Side-chain recognition between a minibinder and a Flavobacterium photolyase

The starting design was a 92-residue helical minibinder set against deoxyribodipyrimidine photo-lyase from Flavobacterium, possibly a single domain of the enzyme.

Target sequence: MKIVWFKRDLRLYDHEALHEALSTSGKTLLLYIFEPSLMKDYHYSQRHFDFIKQSLEALQKELLKYHTQILIVQGEAVSVFEKLTKLISIRGVYSQQETGIQLTFDRDLAVAKLLKNKGIIWNEYITNGVIRG

Starting binder: GREELRRRLGDERYAASALETLKLAYRLADGDWIPLFPGGPVPDDILVEVAEFLARSDPDPDHARRVVASMVRNARSPELARRLREAYEAAR

Co-folded model of the target and the binder:
Amino acid sequence: MKIVWFKRDLRLYDHEALHEALSTSGKTLLLYIFEPSLMKDYHYSQRHFDFIKQSLEALQKELLKYHTQILIVQGEAVSVFEKLTKLISIRGVYSQQETGIQLTFDRDLAVAKLLKNKGIIWNEYITNGVIRG
Amino acid sequence: GREELRRRLGDERYAASALETLKLAYRLADGDWIPLFPGGPVPDDILVEVAEFLARSDPDPDHARRVVASMVRNARSPELARRLREAYEAAR
Repeated sequence: MKIVWFKRDLRLYDHEALHEALSTSGKTLLLYIFEPSLMKDYHYSQRHFDFIKQSLEALQKELLKYHTQILIVQGEAVSVFEKLTKLISIRGVYSQQETGIQLTFDRDLAVAKLLKNKGIIWNEYITNGVIRG
Repeated sequence: GREELRRRLGDERYAASALETLKLAYRLADGDWIPLFPGGPVPDDILVEVAEFLARSDPDPDHARRVVASMVRNARSPELARRLREAYEAAR
């Protein structure tokens, strides 16, 4: 199974990670994680999380047209991925790359280490940047 | 193009079904977690199928028991609570 890990990019259009995952055969699981460490961070407000919940509800309504849904879980990202590796066979993880904030840097290192140790490729795509070189 | 790729969300060769996703959500749950669902509550028959699935397939029987107990406590009717308990006991 392939996993598209949604973060702040809660939409079906203009989503390279989603389109790349859907470009090949094999089932795609859509995933969002409410991370307690982010929910406690002073950079995130209750209004921010209310907007995320509203966005997820809108996304789920759109996905109903396809008879699918997004998997929404709460937990630290590394713990969620570790649990998923025990429950399903993961062929790859696809996500839009976050714009380099300190809060998620250590989280991304831990997730990258876990996925590498399991032999799972993590494909990241840039939302609004041109990066080549 | 990209619109055609999005249509693959409705094709089980390319995307997990809503039921597959729901079953996985309950396997990941810790008893206090409530999954968000599109368009309203999950139908009773689907919840019963999830309870059977957990009873048969969860590699941690104590986890399955805790999750089904939470489903019973949160059931919207006594009939659903009974159906969940019976499905779990028959399948475990």

The binder's first helix laid Leu9 against target Leu12, Leu22, Leu30 and Tyr66. The following loop made backbone hydrogen bonds with target Gly26 and Thr28. The second helix set Thr21, Leu24 and Leu28 on a largely hydrophobic face around target Leu29, Leu71 and Leu87, and the third reached target Gln60 and Ile72.

Binding was never measured; every structure and outcome here came from computational prediction. Each step mutated the best design so far, called the reference. Residues not marked as the target's belong to the binder.

Step 1. Versus the starting design, the L9K, A15S variant was predicted to be a much weaker binder. Lys9 kept the contact with target Tyr66 and added target His67, but left the three leucines that Leu9 had touched. Ser15, in the loop, remained marginal. A charge probably suited this hydrophobic patch poorly, and the pair was dropped.

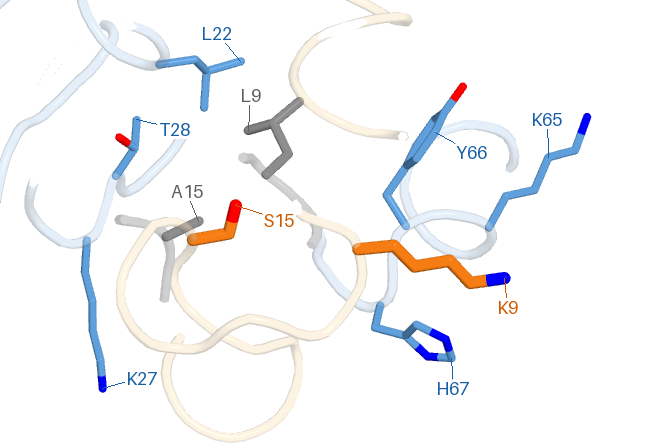
L9K and A15S near target Leu22, Thr28 and Tyr66, with the old binder laid onto the new pose; old side chains are gray, new ones orange and target residues blue. Only one of the repeated predictions is pictured each time, with dashes for its possible hydrogen bonds; the text goes by what most predictions agree on, which may be fewer bonds.

Step 2. With A18K, L28R and G39E, predicted binding was sharply diminished. The variant had no reliable placement, so its contacts could not be read. Ala18 had sat against target Thr68 and Gln69, and Leu28 among mostly aliphatic side chains, while Gly39 had only grazed target Lys61. Long cations plausibly fitted the first two sites badly. None was kept.

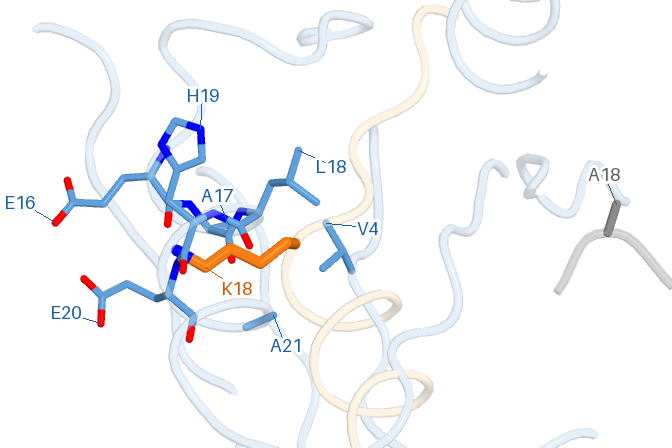
A18K, with the variant laid onto the earlier pose and target Leu18, His19 and Glu20 drawn.

Step 3. The P38Y, P41R change seemed to help modelled binding. In the third helix, Pro38 had touched target Gln60; Tyr38 instead lay against target Leu64 and His67 and made a backbone hydrogen bond to target Gln69. Position 41 had no lasting contact before or after. The larger ring may have contributed, as may removing two prolines from a helix. This variant became the reference.

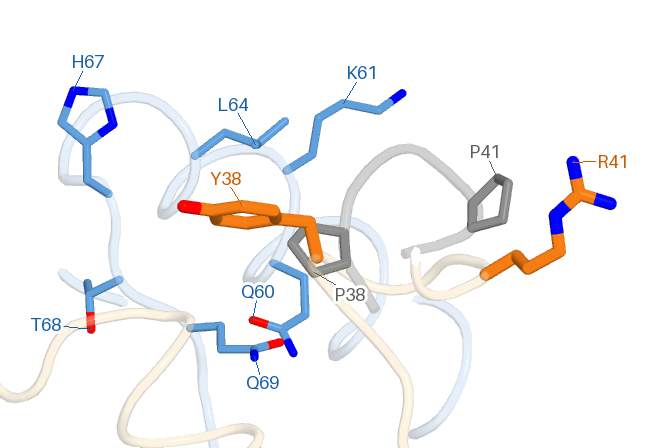
P38Y and P41R with target Gln60, Leu64, His67 and Gln69.

Step 4. G10F with T21L appeared, in the prediction, to hurt binding severely. No dependable pose emerged. Gly10 had just brushed target Tyr66, and Thr21 had rested on target Gln69 and Leu71. Either larger side chain might have crowded the interface, and both were discarded.

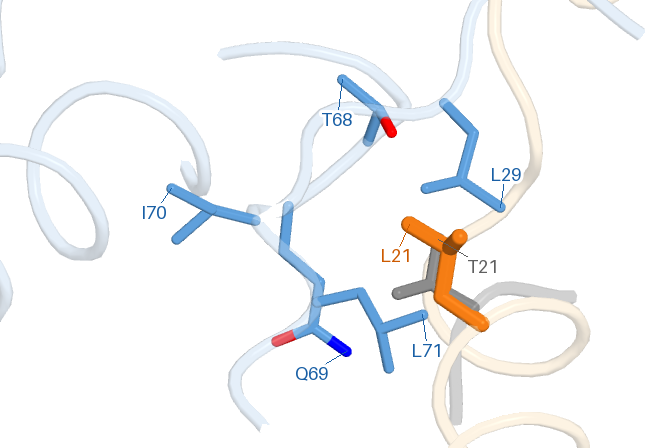
T21L with target Leu29, Gln69 and Leu71.

Step 5. Carrying E20K, L22R and L28M, the binder was expected to fall far short of the reference. Lys20 forfeited the salt bridge from Glu20 to target Lys27, putting like charges together. Met28 reached target Val80 but lost target Leu71 and Leu87. Arg22 gained a hydrogen bond to target Gln69, apparently too little to compensate, and the reference stood.

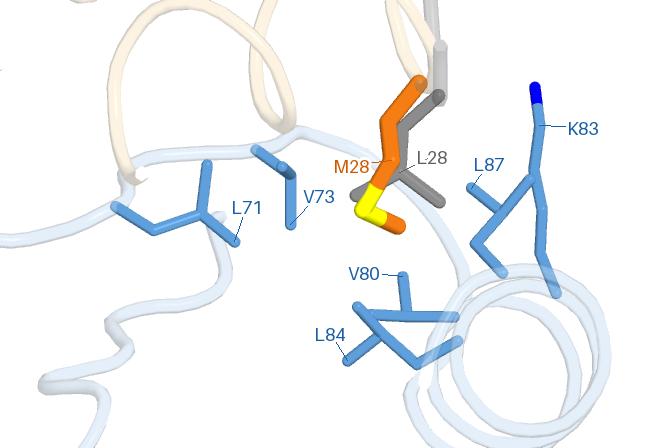
L28M among target Leu71, Val73, Val80, Leu84 and Leu87.

Step 6. The R27M, F37L variant was predicted to bind about as well as the reference. Met27 leaned on target Leu87 as Arg27 had, suggesting that this contact needed no charge. Phe37 had skimmed target Gln69, and Leu37 touched target Gln60 just as lightly. Neither was adopted.

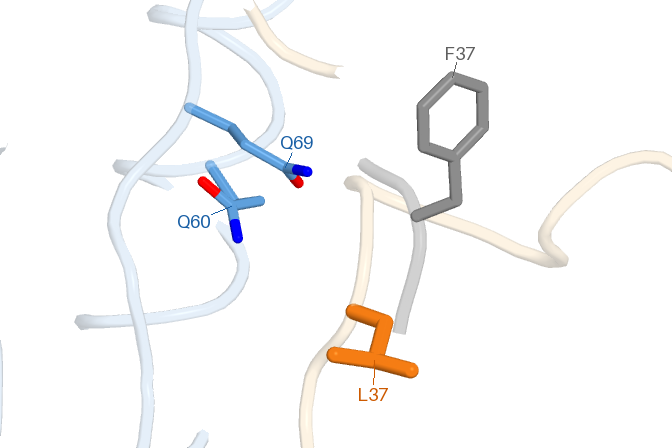
F37L with target Gln60 and Gln69.

Step 7. A18H, E20Y and F37G diminished computed binding. His18 preserved the contacts of Ala18 and added a hydrogen bond to target Gln69, while Gly37 bonded through its backbone to target Gln60. Tyr20, however, traded the salt bridge with target Lys27 for contact with target Met1. That loss was a plausible cause, though not an isolated one, and the set was dropped.

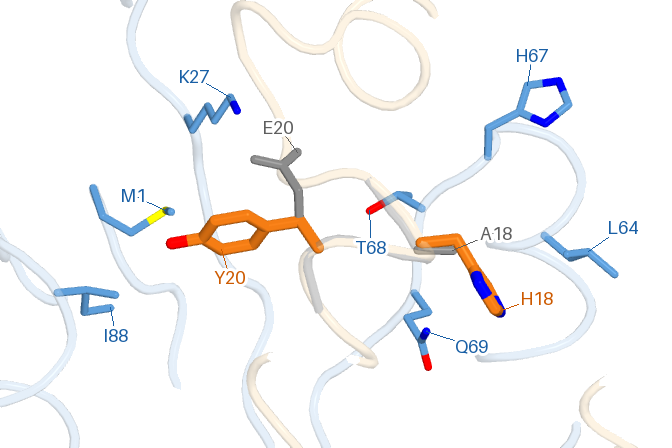
A18H and E20Y with target Met1, Lys27, His67 and Gln69.

Step 8. The E12Y, Y14R change in the loop seemed to hurt predicted binding. Tyr12 reached target Leu22, Leu63 and Tyr66, whereas Glu12 had made little contact. Arg14 kept the backbone pairing with target Thr28 but lost the ring's contacts with target Thr24 and Ser25. The binder shifted, suggesting that the new contacts disturbed the existing fit. The reference was retained.

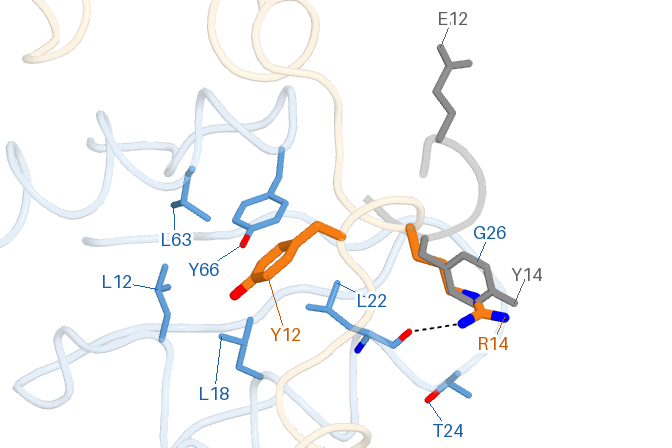
Y14R and E12Y with target Leu22, Thr24, Leu63 and Tyr66.

Step 9. R2D, E12D and I46D seemed not to matter for modelled binding. Asp2 hydrogen-bonded to target His19, where Arg2 had rested, and Asp12 made a backbone hydrogen bond to target Lys27. Position 46 stayed clear of the target. Tolerance of a charge reversal suggested that position 2 was undemanding. Nothing was carried forward.

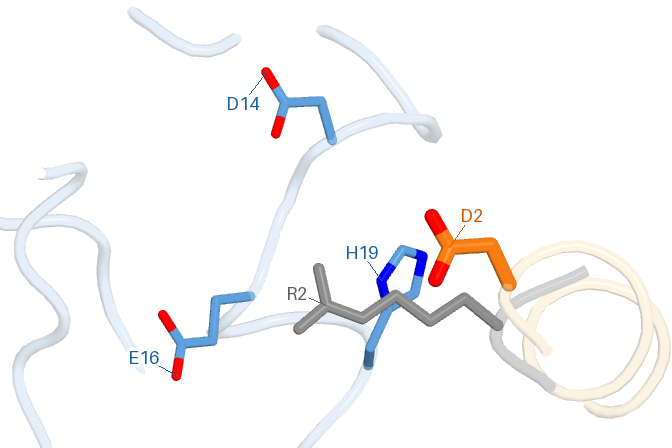
R2D with target Asp14, Glu16 and His19.

Step 10. With A16G and R27Q included, the binder was expected to underperform the reference. Gly16 retained its hydrogen bond to target Thr68 but lost the backbone pairing with target Thr28, while Gln27 still touched target Leu87. Glycine's flexibility may have loosened the loop. Both mutations were set aside.

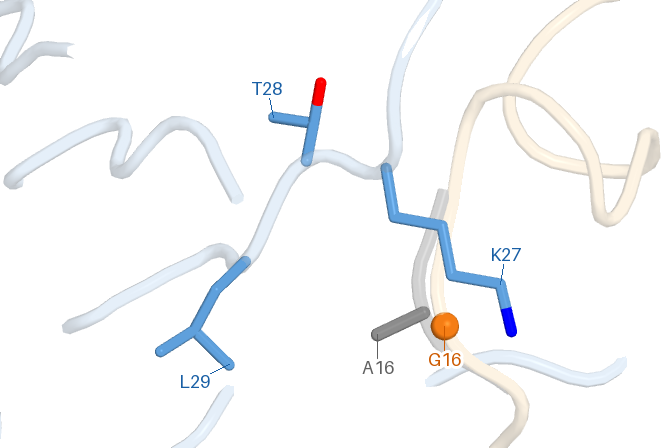
A16G beside target Lys27, Thr28 and Leu29.

Step 11. Versus the reference, the R2Y, L9Y variant was modelled as a far weaker binder. Tyr2 left target His19 for target Leu12, Tyr13 and Glu62. Tyr9 stayed in the hydrophobic patch, exchanging target Leu30 for target Leu63, while Tyr38 lost target Leu64 and His67. The contacts alone did not explain so large a decline, and the pair was rejected.

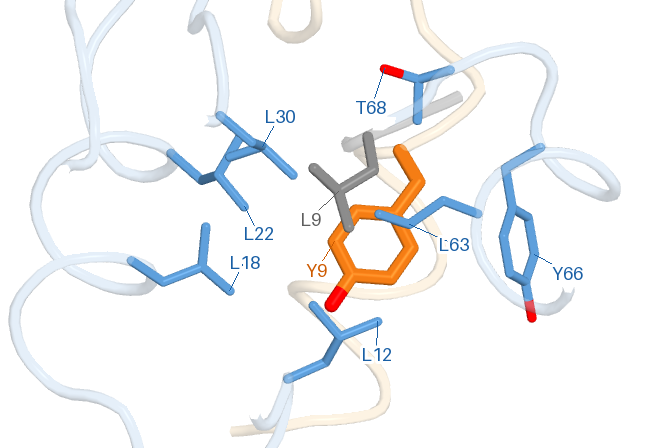
L9Y among target Leu12, Leu22, Leu30, Leu63 and Tyr66.

Step 12. R2K with A25G left predicted binding essentially preserved. Lys2 rested on target His19 like the arginine before it, and Gly25, like Ala25, hardly reached target Leu71. Both side chains appeared peripheral, and the reference was unchanged.

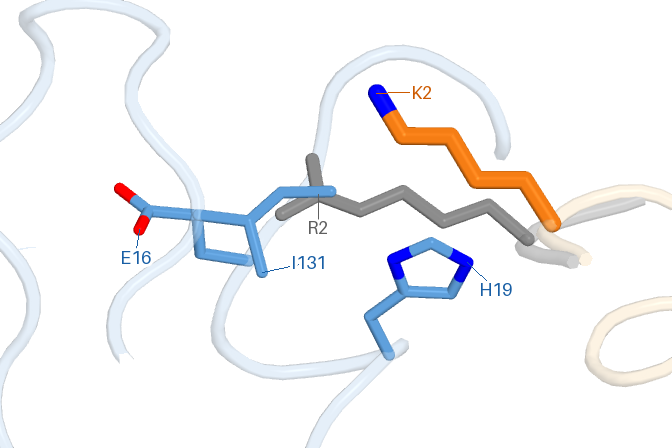
R2K with target Glu16, His19 and Ile131.

Step 13. The R6A, L9Y, E20D change seemed to hurt computed binding badly. Ala6 touched target Tyr66, where Arg6 had touched target Leu12, and the shorter Asp20 no longer reached target Lys27. Tyr9 was well surrounded, adding target Leu18 and Leu63 while losing target Leu12. Its presence in a second poor variant suggested that the ring was too bulky, although it was never tested alone. None was kept.

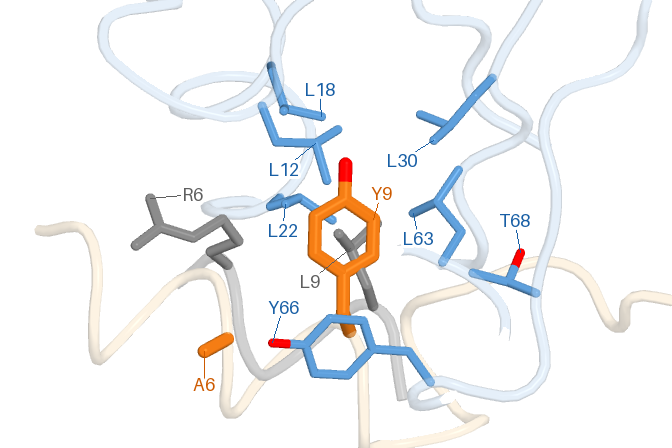
L9Y and R6A with target Leu12, Leu18, Leu22, Leu63 and Tyr66.

Step 14. L22I with L28F appeared to weaken modelled binding. Ile22 lost a faint contact with target Gln69. Phe28, like methionine earlier, gained target Val80 and gave up target Leu71, hinting that this site depended on leucine's shape as well as its hydrophobicity. Both leucines stayed in the reference.

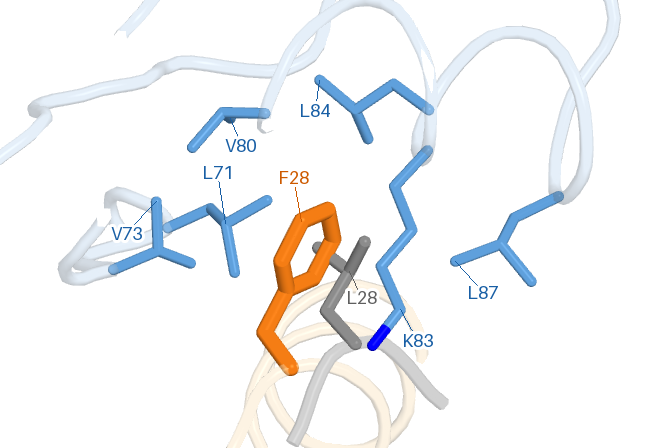
L28F among target Leu71, Val73, Val80, Leu84 and Leu87.

Step 15. With R6K and Y38F, the binder was expected to track the reference closely. Lys6 touched target Tyr66 instead of target Leu12. Phe38 left the tyrosine's site for target Phe34, Leu56, Glu57 and Ile72. The hydroxyl thus seemed dispensable, perhaps because the ring found another surface. The reference kept Arg6 and Tyr38.

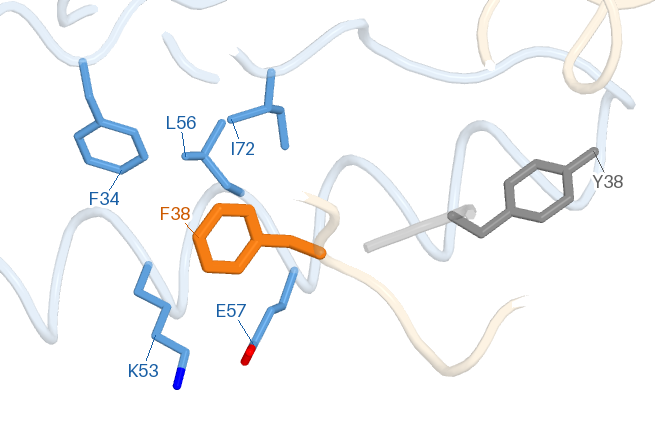
Y38F with target Phe34, Leu56, Glu57 and Ile72, the old binder laid onto the new pose.

Step 16. The R8M, A15T variant was predicted to bind more weakly than the reference. Met8 still touched target Leu22 but could not replace the hydrogen bonds from Arg8 to the backbone of target Leu22 and Ser23. Thr15 pressed on target Thr68, where alanine had made only slight contacts nearby. Lost bonds or added bulk could have been responsible, and neither mutation was kept.

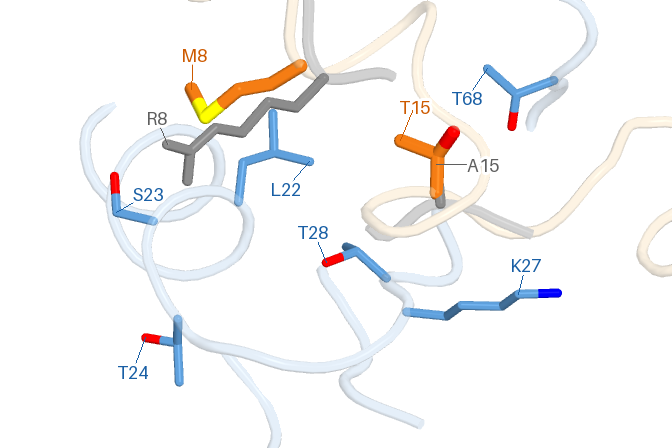
R8M and A15T with target Leu22, Ser23, Thr28 and Thr68.

Step 17. L22A, G40R and E89A enhanced predicted binding. Arg40 formed a salt bridge with target Glu57, where glycine had offered no steady contact. Ala22 remained barely in touch with target Gln69, and position 89 stayed off the interface. Leu5 also moved from target His19 to target Leu12 and Tyr13. The ion pair was the most direct explanation, though unproven, and all three mutations entered the reference.

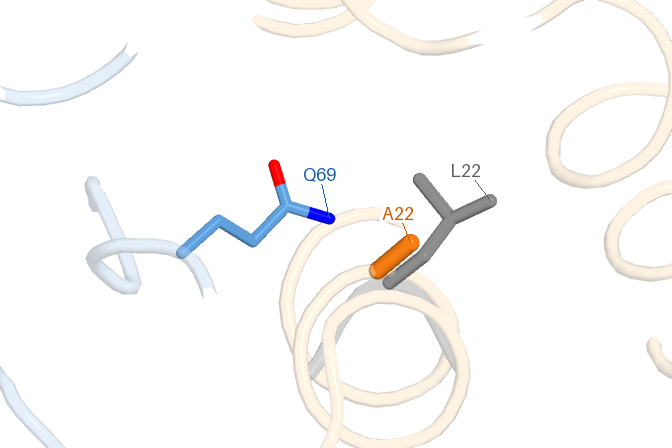
L22A beside target Gln69.

Step 18. The R27L, V72I change seemed to hurt modelled binding. Leu27 sat more fully on target Leu87 than Arg27 had, and position 72 had no steady contact in either form. The first helix slipped from target Tyr13 back toward target His19. The local contacts did not explain the decline, and the pair was dropped.

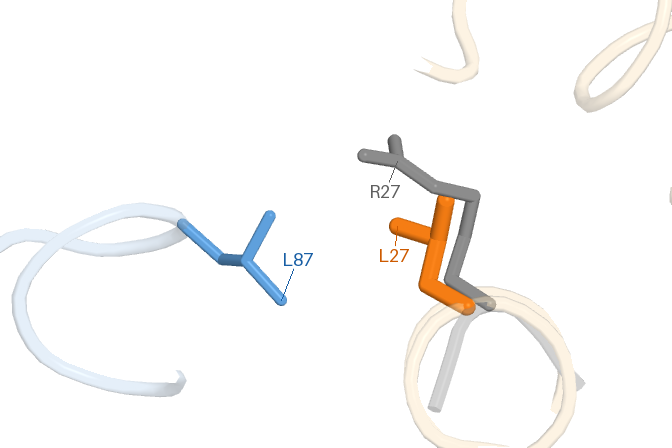
R27L beside target Leu87.

Step 19. A15E, R41Y and P43A appeared to damage predicted binding heavily. Tyr41 removed a like-charge approach to target Lys61 and hydrogen-bonded to target Glu57, while Ala43 lost a faint contact with target Leu64. Glu15 pushed against target Thr28, Leu30 and Thr68, which alanine had at most grazed. A carboxylate in that partly hydrophobic space may have outweighed any gain. The reference stood.

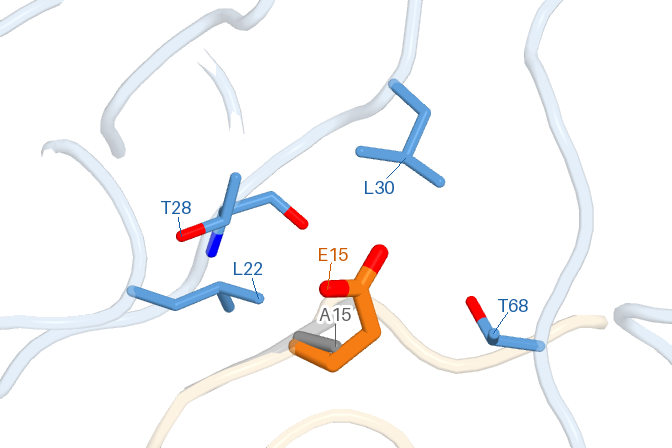
A15E with target Leu22, Thr28, Leu30 and Thr68.

The best design was that of step 17, carrying L22A, P38Y, G40R, P41R and E89A. It was predicted to bind far better than the start, with a confidently modelled interface.

Final binder: GREELRRRLGDERYAASALETAKLAYRLADGDWIPLFYGRRVPDDILVEVAEFLARSDPDPDHARRVVASMVRNARSPELARRLREAYAAAR

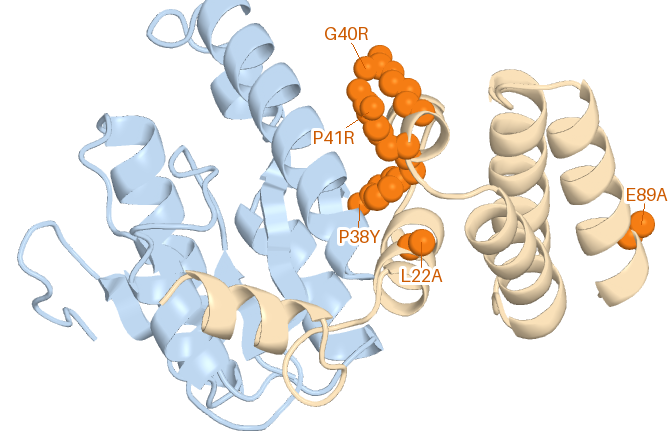
The final complex, with the target pale blue, the binder pale orange and side chains differing from the start as orange spheres.

Since mutations always came in groups, the preferences at single positions remained inferences. The predictions favored leucine at two hydrophobic anchors: position 9, against target Leu22 and Tyr66, and position 28, against target Val73, Leu84 and Leu87. Every variant with a charged or aromatic residue at either site fared worse. Thr21 and Leu24 filled the face between them, while the loop paired its backbone with the target's Gly26 to Thr28 segment, best with Tyr14 and alanines at 15, 16 and 18.

At the edges, the predictions favored Arg8 bonding to the target backbone, Glu20 opposite target Lys27 and Arg40 opposite target Glu57. They also favored an aromatic ring at 38, which ended beside Trp33, Ile34 and Phe37 on target Ile72. Position 2 tolerated either charge. The changes to avoid were charge or bulk at the anchors and position 15, glycine at 16, and loss of the long acidic side chain at 20, even when such variants gained contacts elsewhere.